# Mutating a minibinder against an Aeropyrum Mrr domain protein

The target is a restriction endonuclease type IV Mrr domain-containing protein from Aeropyrum.

Target sequence: MATAREAFEAKKLAARYGVVGKVAAGYRMAGYEVEVVDGSPEATANFKAWRRGESLVVRVYMKSGRVPVSVVEELASASGGSKPVLVLYGSGPKLTSEVLEKARELGVSIRRFRS

Starting binder, 75 residues: EEEEYYEEIDLGDMYRRAFLRMYEEIKELIENGNKKQARRYLKELISMLPLFKDYPDYYKELVKMVIELIKLLKQ

Predicted starting complex, target first:
Amino acid sequence: MATAREAFEAKKLAARYGVVGKVAAGYRMAGYEVEVVDGSPEATANFKAWRRGESLVVRVYMKSGRVPVSVVEELASASGGSKPVLVLYGSGPKLTSEVLEKARELGVSIRRFRS
Amino acid sequence: EEEEYYEEIDLGDMYRRAFLRMYEEIKELIENGNKKQARRYLKELISMLPLFKDYPDYYKELVKMVIELIKLLKQ
């Protein structure tokens, strides 16, 4: 549930880290604690998000075109026991069956955020 | 074991739902006579409006709700 502190922190995230920050703000507003690890759009993992009983490592991917399998593989390797989540921002990133199968194999969740 | 589908998420609606939760909390504070705290939360609610820069229909809806709260606090 959102509070004044969550709203303030979400606004700061969205202002500072571009699209990564906008996605992270969404998790903050959903009640997750959030820590941006690497705000670069090319980082293997961008932020951690956690709440009671749940710990996520999130990569935000926004390049148009086919998502490379390495994006999924590198995110899984970087998750360190947390649940890896690949966020596709907008309609540009395209999923292939190879990527979907690799994500299933490695336990990577995929979510597309419309904007 | 079934087909796995990725989820589609409306980021603007994600923000909007959080805004609405704060709106309801502020209404409860007003109804309980705690106008001082309601005004503090209203300032934070207003500060969320820039998050809706890219969602003009949501923005218009939520501004109307802020105006309602301001009117309630003047009574």
């Amino acid at each position: 549930m959102a509070t004044a502190r969550e709203a303030f922190e979400a606004k700061k995230l969205a202002a500072r880290y571009g699209v990564v920050g906008k996605v992270a703000a969404g998790y903050r507003m959903a009640g997750y604690e959030v820590e941006v690890v690497d705000g670069s759009p090319e980082a293997t993992a961008n932020f951690k998000a956690w709440r009671r009983g749940e710990s996520l490592v999130v990569r935000v991917y926004m390049k148009s075109g086919r998502v490379p399998v390495s994006v999924v593989e590198e995110l899984a390797s970087a998750s360190g026991g947390s649940k890896p989540v690949l966020v596709l921002y907008g309609s540009g990133p395209k999923l292939t069956s190879e990527v979907l199968e690799k994500a299933r194999e490695l336990g990577v969740s995929i979510r597309r955020f419309r904007s | 074991e079934e087909e796995e589908y990725y989820e589609e998420i409306d980021l603007g609606d994600m923000y909007r739902r959080a805004f609405l939760r704060m709106y309801e909390e502020i209404k409860e504070l007003i109804e309980n006579g705690n106008k001082k705290q309601a005004r503090r939360y209203l300032k934070e609610l207003i500060s969320m409006l820039p998050l809706f820069k890219d969602y003009p229909d949501y923005y218009k809806e939520l501004v109307k709700m802020v105006i309602e709260l301001i009117k309630l606090l003047k009574q």

The binder's strand pairs with the target's strand from Ile110 to Arg114, an arginine-rich stretch. Its first helix covers target Gly26, Met29 and Phe113, and its second reaches target Ala4 and Ala7.

All structures and binding effects here are computed, not measured. Each trial mutates the parent sequence, the best design so far. Residues belong to the binder unless marked as the target's.

## 1. E8K and M14L

Relative to the parent sequence, E8K with M14L greatly weakens the predicted association. Position 8 is peripheral either way. Met14 lies against target Gly26 and Phe113, whereas Leu14 loses the aromatic ring, perhaps because branched leucine lacks methionine's reach.

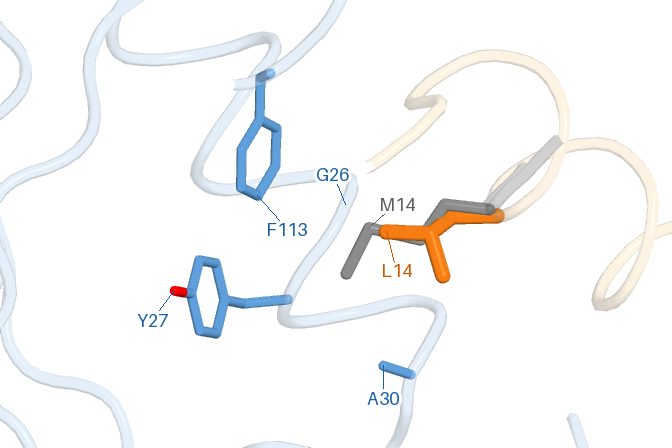
M14L near target Gly26 and Phe113, with the old side chain gray, the new one orange and target residues blue. Here and below, any dashes link polar atoms that lie close in one sampled model; the discussion ignores those that don't recur across predictions.

## 2. I9Q and D10Q

Following I9Q and D10Q, modelled binding is sharply reduced. Gln9 keeps the strand pairing and hydrogen-bonds to target Arg111, but sets a polar group against target Phe113. Gln10 loses the salt bridge to target Arg114. Either change could be costly.

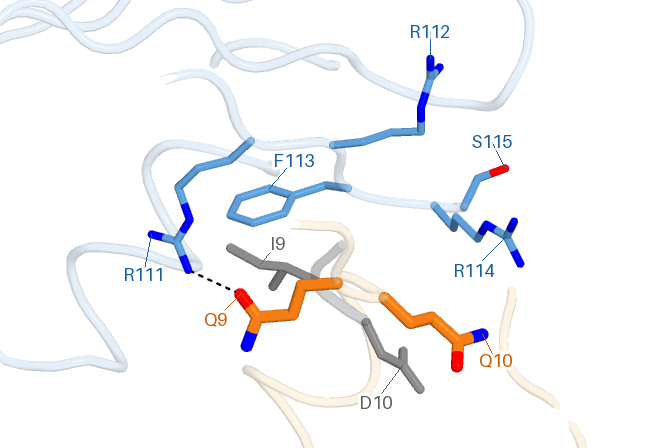
I9Q and D10Q beside target Arg111, Phe113 and Arg114.

## 3. S47W and M48V

The binder with S47W and M48V is expected to bind about as avidly as the parent sequence, which stays. Trp47 gains a backbone hydrogen bond with target Lys11, while the shorter Val48 withdraws from target Ala7 and Met29. Gain and loss may cancel.

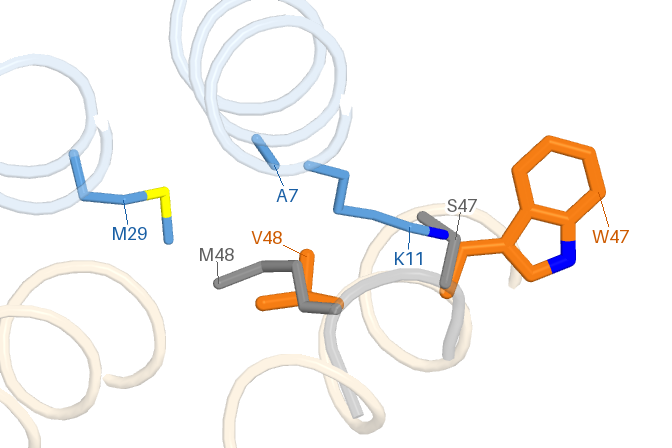
S47W and M48V near target Ala7, Lys11 and Met29.

## 4. D10S, S47D and D54R

Together, D10S, S47D and D54R greatly weaken the computed association. No reliable pose emerges, so any explanation is tentative. The replaced aspartates form salt bridges with target Arg114 and Lys22, and Arg54 might repel that lysine.

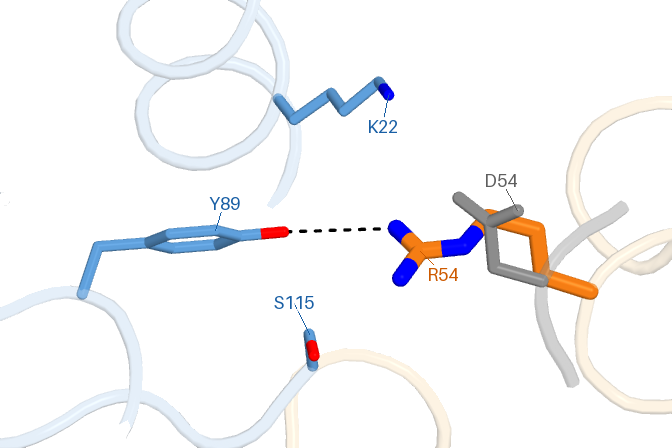
D54R with target Lys22, Tyr89 and Ser115.

## 5. E8Y and R21N

After E8Y and R21N, predicted binding is reduced. Tyr8 meets target Arg112, but Asn21, probably too short, loses arginine's hydrogen bond to the backbone of target Met29. Asp10 also parts from target Arg114.

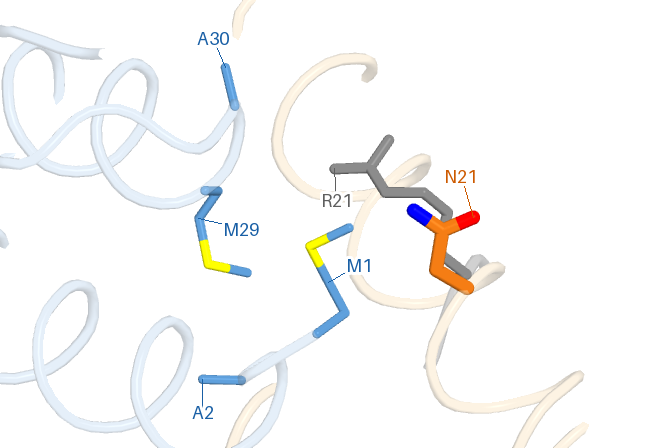
R21N near target Met29 and Ala30.

## 6. E7Q and M48L

With E7Q and M48L, the binder is predicted to bind more avidly, and both mutations enter the parent sequence. Gln7 keeps the strand pairing and rests against target Arg111 without the former salt bridge. Leu48 retains target Ala7 and Met29 and adds target Lys11.

Tyr5 also gains a backbone hydrogen bond to target Ile110. Longer pairing and fuller packing may outweigh the lost charge pairs, including Asp10's with target Arg114.

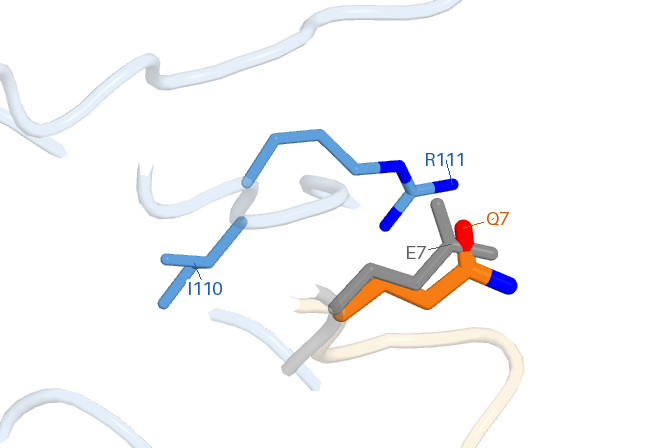
E7Q beside target Ile110 and Arg111.

## 7. E3N and Y5E

Relative to the new parent sequence, E3N and Y5E leave the predicted association about the same and are not kept. Position 3 makes no lasting contact either way. Glu5 preserves tyrosine's contacts and adds a salt bridge to target Arg104, possibly worth little in competition with water.

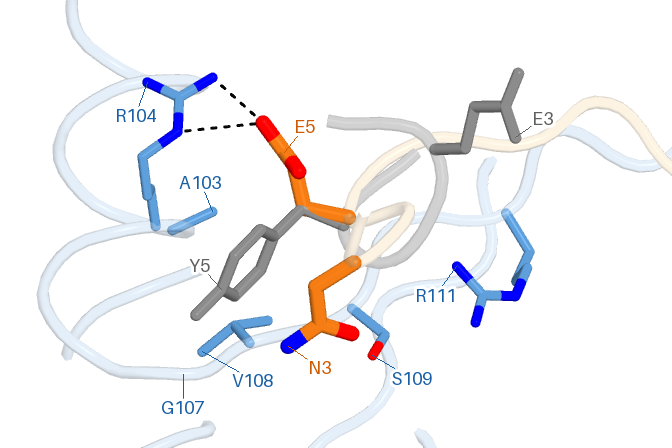
E3N and Y5E with target Arg104 and Arg111.

## 8. E3N, Y5E and M22L

Following E3N, Y5E and M22L, modelled binding is essentially unaltered, so the parent sequence stands. Leu22 touches target Ala4 as well as target Thr3, while Leu48 loses target Lys11. Comparison with trial 7 suggests that M22L itself matters little.

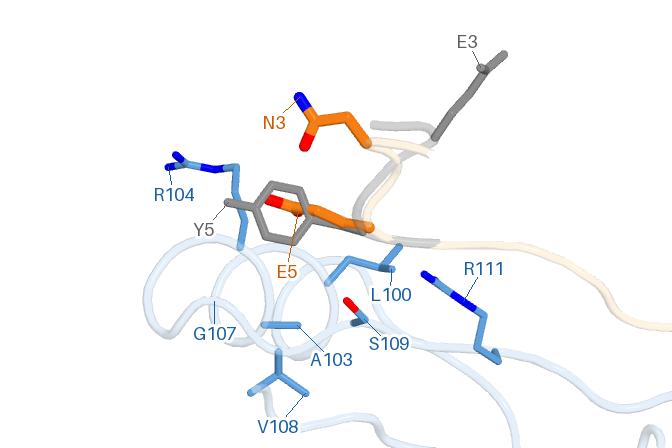
E3N and Y5E with target Leu100, Arg104 and Arg111.

## 9. Y6E and I9F

The binder with Y6E and I9F is expected to bind far less avidly. Both positions keep their partners, and Glu6 adds a salt bridge to target Arg112. However, Tyr5 loses its backbone bond to target Ile110. A bulky ring at position 9 may strain the pairing, though Glu6 could also contribute.

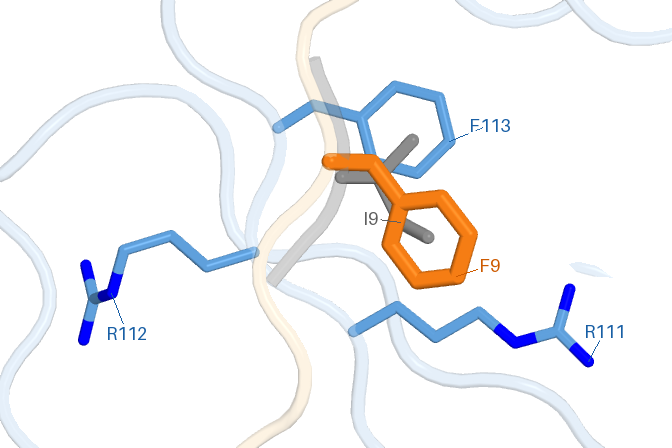
I9F beside target Arg111, Arg112 and Phe113.

## 10. Y15L and L48I

Y15L with L48I greatly weakens the modelled association. Tyr15 covers target Ala25, Gly26 and Met29 and hydrogen-bonds to the backbone of target Lys22. Leucine, lacking both ring and hydroxyl, keeps only the methionine. Ile48 loses target Lys11 and Met29, so both helices probably sit less snugly.

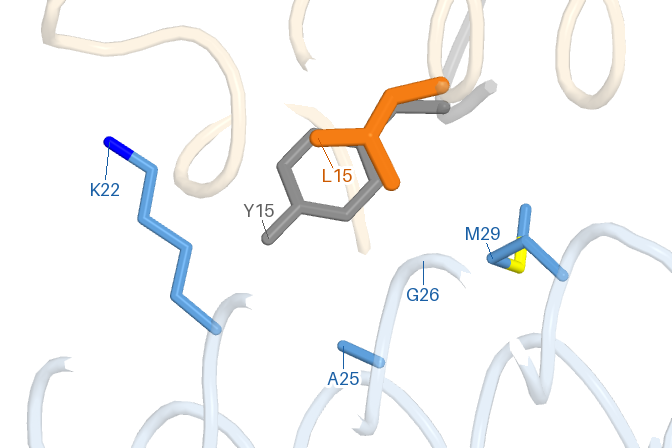
Y15L near target Lys22, Ala25, Gly26 and Met29.

## 11. I9V, A18G and Y41N

Following I9V, A18G and Y41N, predicted binding is enhanced, and all three join the parent sequence. Val9 preserves isoleucine's contacts. Gly18 exchanges packing against target Met29 for a backbone hydrogen bond, and position 41 shifts from target Met1 to target Thr3.

Met14 now reaches target Tyr27, and Asp10 regains target Arg114. Removing alanine's methyl group may let the helix settle closer, but no mutation is tested alone.

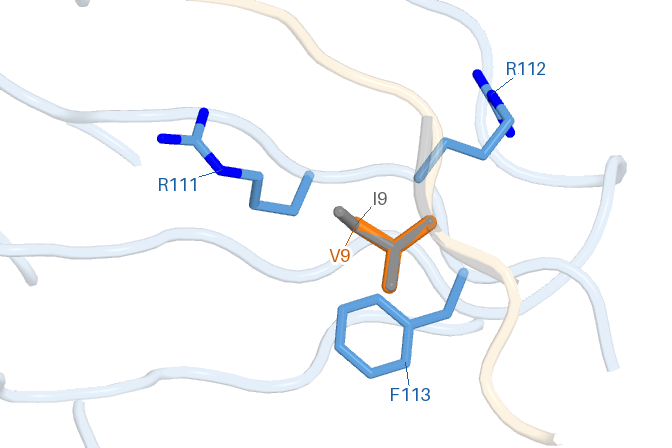
I9V beside target Arg111, Arg112 and Phe113.

## 12. M14K and R21E

With M14K and R21E, the binder is predicted to bind far less avidly. Lys14 loses target Tyr27 and brings charge to a nonpolar patch. Glu21 gives up arginine's bond to the backbone of target Met29 and turns a salt bridge with target Glu6 into a meeting of like charges. Both look unfavorable.

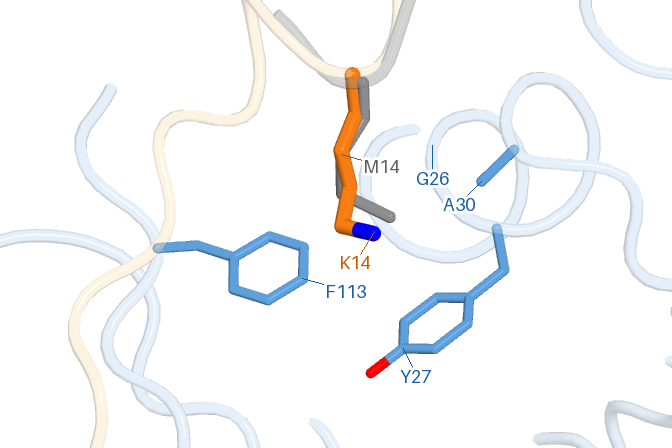
M14K near target Gly26, Tyr27 and Phe113.

## 13. V9Q and D10Y

Relative to the parent sequence, V9Q with D10Y weakens the computed association. Gln9 keeps the backbone pairing but no longer rests on target Arg111. Tyr10 lies against target Arg114, whose salt bridge passes to Glu8. As in trial 2, glutamine may replace an aliphatic side chain poorly.

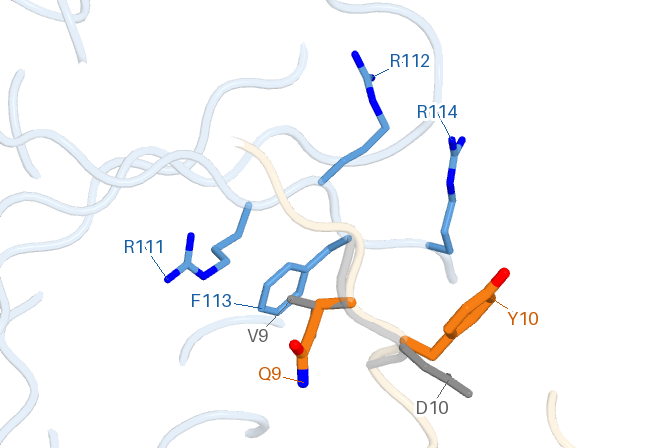
V9Q and D10Y beside target Arg111, Phe113 and Arg114.

## 14. L11Q and Y55V

After L11Q and Y55V, modelled binding is reduced. Gln11 stays against target Phe113 but swaps packing with target Lys22 for a hydrogen bond to its backbone. Val55 loses target Ser115. The new bond apparently fails to repay the lost packing.

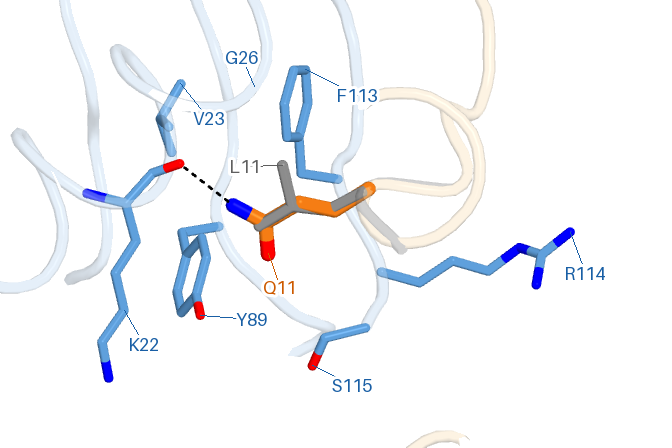
L11Q among target Lys22, Phe113 and Arg114.

## 15. Y5E and Y6K

The binder with Y5E and Y6K is expected to bind about as avidly as the parent sequence, which is retained. Both positions disengage, releasing target Leu95, Arg104, Ile110 and Arg112, and Gln7 loses part of its pairing. The contacts do not explain why this costs so little.

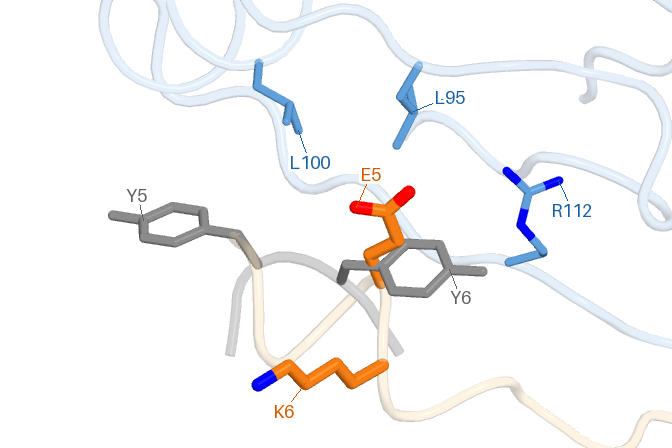
Y5E and Y6K with target Leu95, Leu100 and Arg112, the old binder overlaid on the new pose.

## 16. Y6D, D10I and R17W

Together, Y6D, D10I and R17W weaken the predicted association. Asp6 forms a salt bridge with target Arg112 but leaves target Leu95 and Ile110, and Tyr5 loses its contacts too. Ile10 only grazes target Arg114, while Trp17 gains target Ala30. Since trial 15 tolerates similar losses at positions 5 and 6, the cause is unclear.

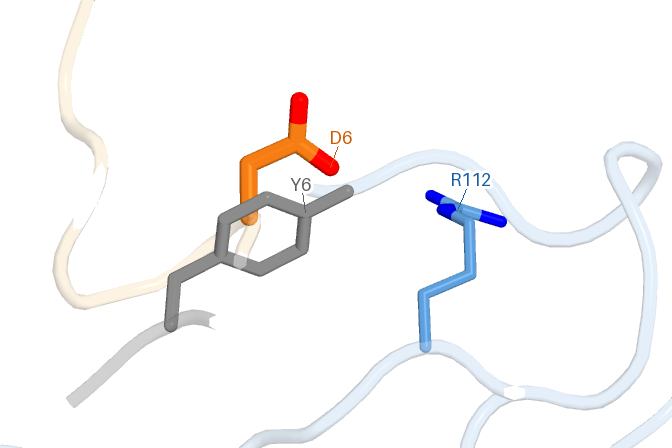
Y6D near target Arg112, the old binder overlaid on the new pose.

## 17. E3Y and D10Y

Following E3Y and D10Y, computed binding is essentially unaltered, and neither is kept. Position 3 still has no stable partner. Tyr10 again lies against target Arg114 while Glu8 takes over the salt bridge. This tolerance points to V9Q as the likely liability in trial 13.

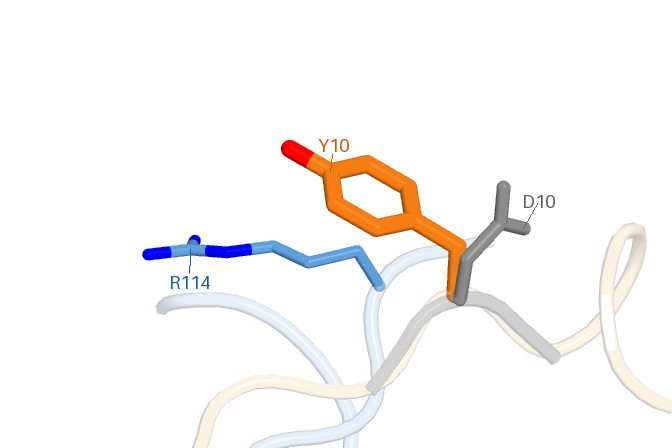
D10Y beside target Arg114.

## 18. Y5F, M22L and E44Y

With Y5F, M22L and E44Y, the binder is predicted to bind about as avidly as the parent sequence, which stays. Phe5 adds target Leu100 and Ala103, and Tyr44 adds target Phe8. Leu22 gains target Ala4 but loses target Glu6, Ala7 and Met29, possibly offsetting the extra nonpolar contact.

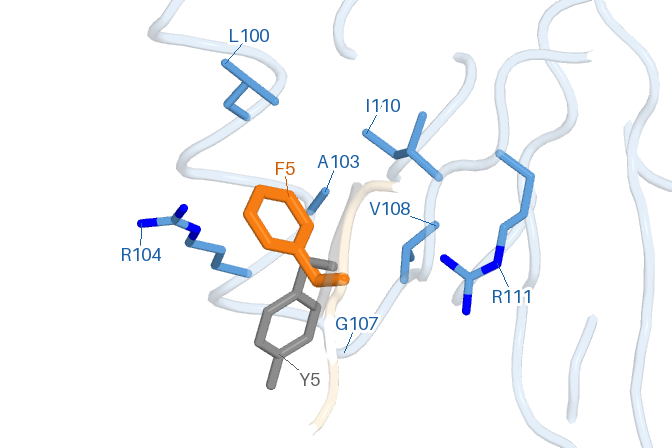
Y5F near target Leu100, Ala103 and Arg104.

## What this target wants from a binder

The best design carries E7Q, I9V, A18G, Y41N and M48L, and its predicted binding is far stronger than the starting binder's.

Final sequence: EEEEYYQEVDLGDMYRRGFLRMYEEIKELIENGNKKQARRNLKELISLLPLFKDYPDYYKELVKMVIELIKLLKQ

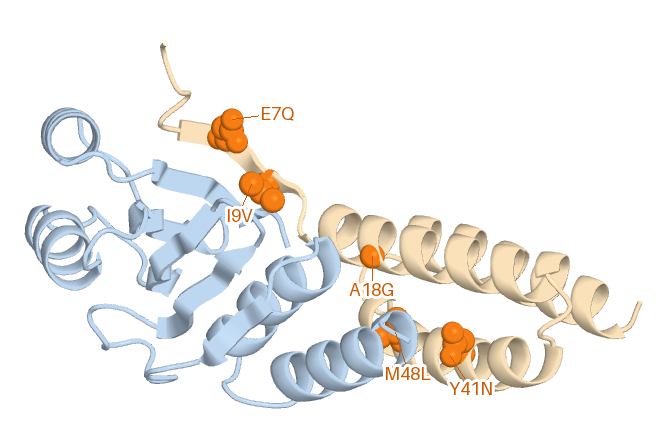
The final complex, with the target pale blue, the binder pale orange and side chains that differ from the start as orange spheres.

The predictions favor a strand that pairs with the target's Ile110 to Arg114 through binder positions 7 and 9, with glutamine accepted at 7 and a compact aliphatic residue at 9. Around target Phe113 and Gly26, they favor nonpolar Leu11, flexible Met14 and the ring and hydroxyl of Tyr15. Near target Met29, they favor tiny Gly18, nonpolar Leu48 and long, positive Arg21, which also reaches target Glu6. These preferences are mostly inferred from grouped mutations.

Positions 3, 5 and 22 tolerate the substitutions tried, and position 10 accepts tyrosine. The predictions discourage polar or bulky residues at 9, shorter or charged ones at 14, removal of the ring at 15, and acidic residues at 21 and possibly 6. Despite the target's many arginines, they favor preserving close packing over adding salt bridges.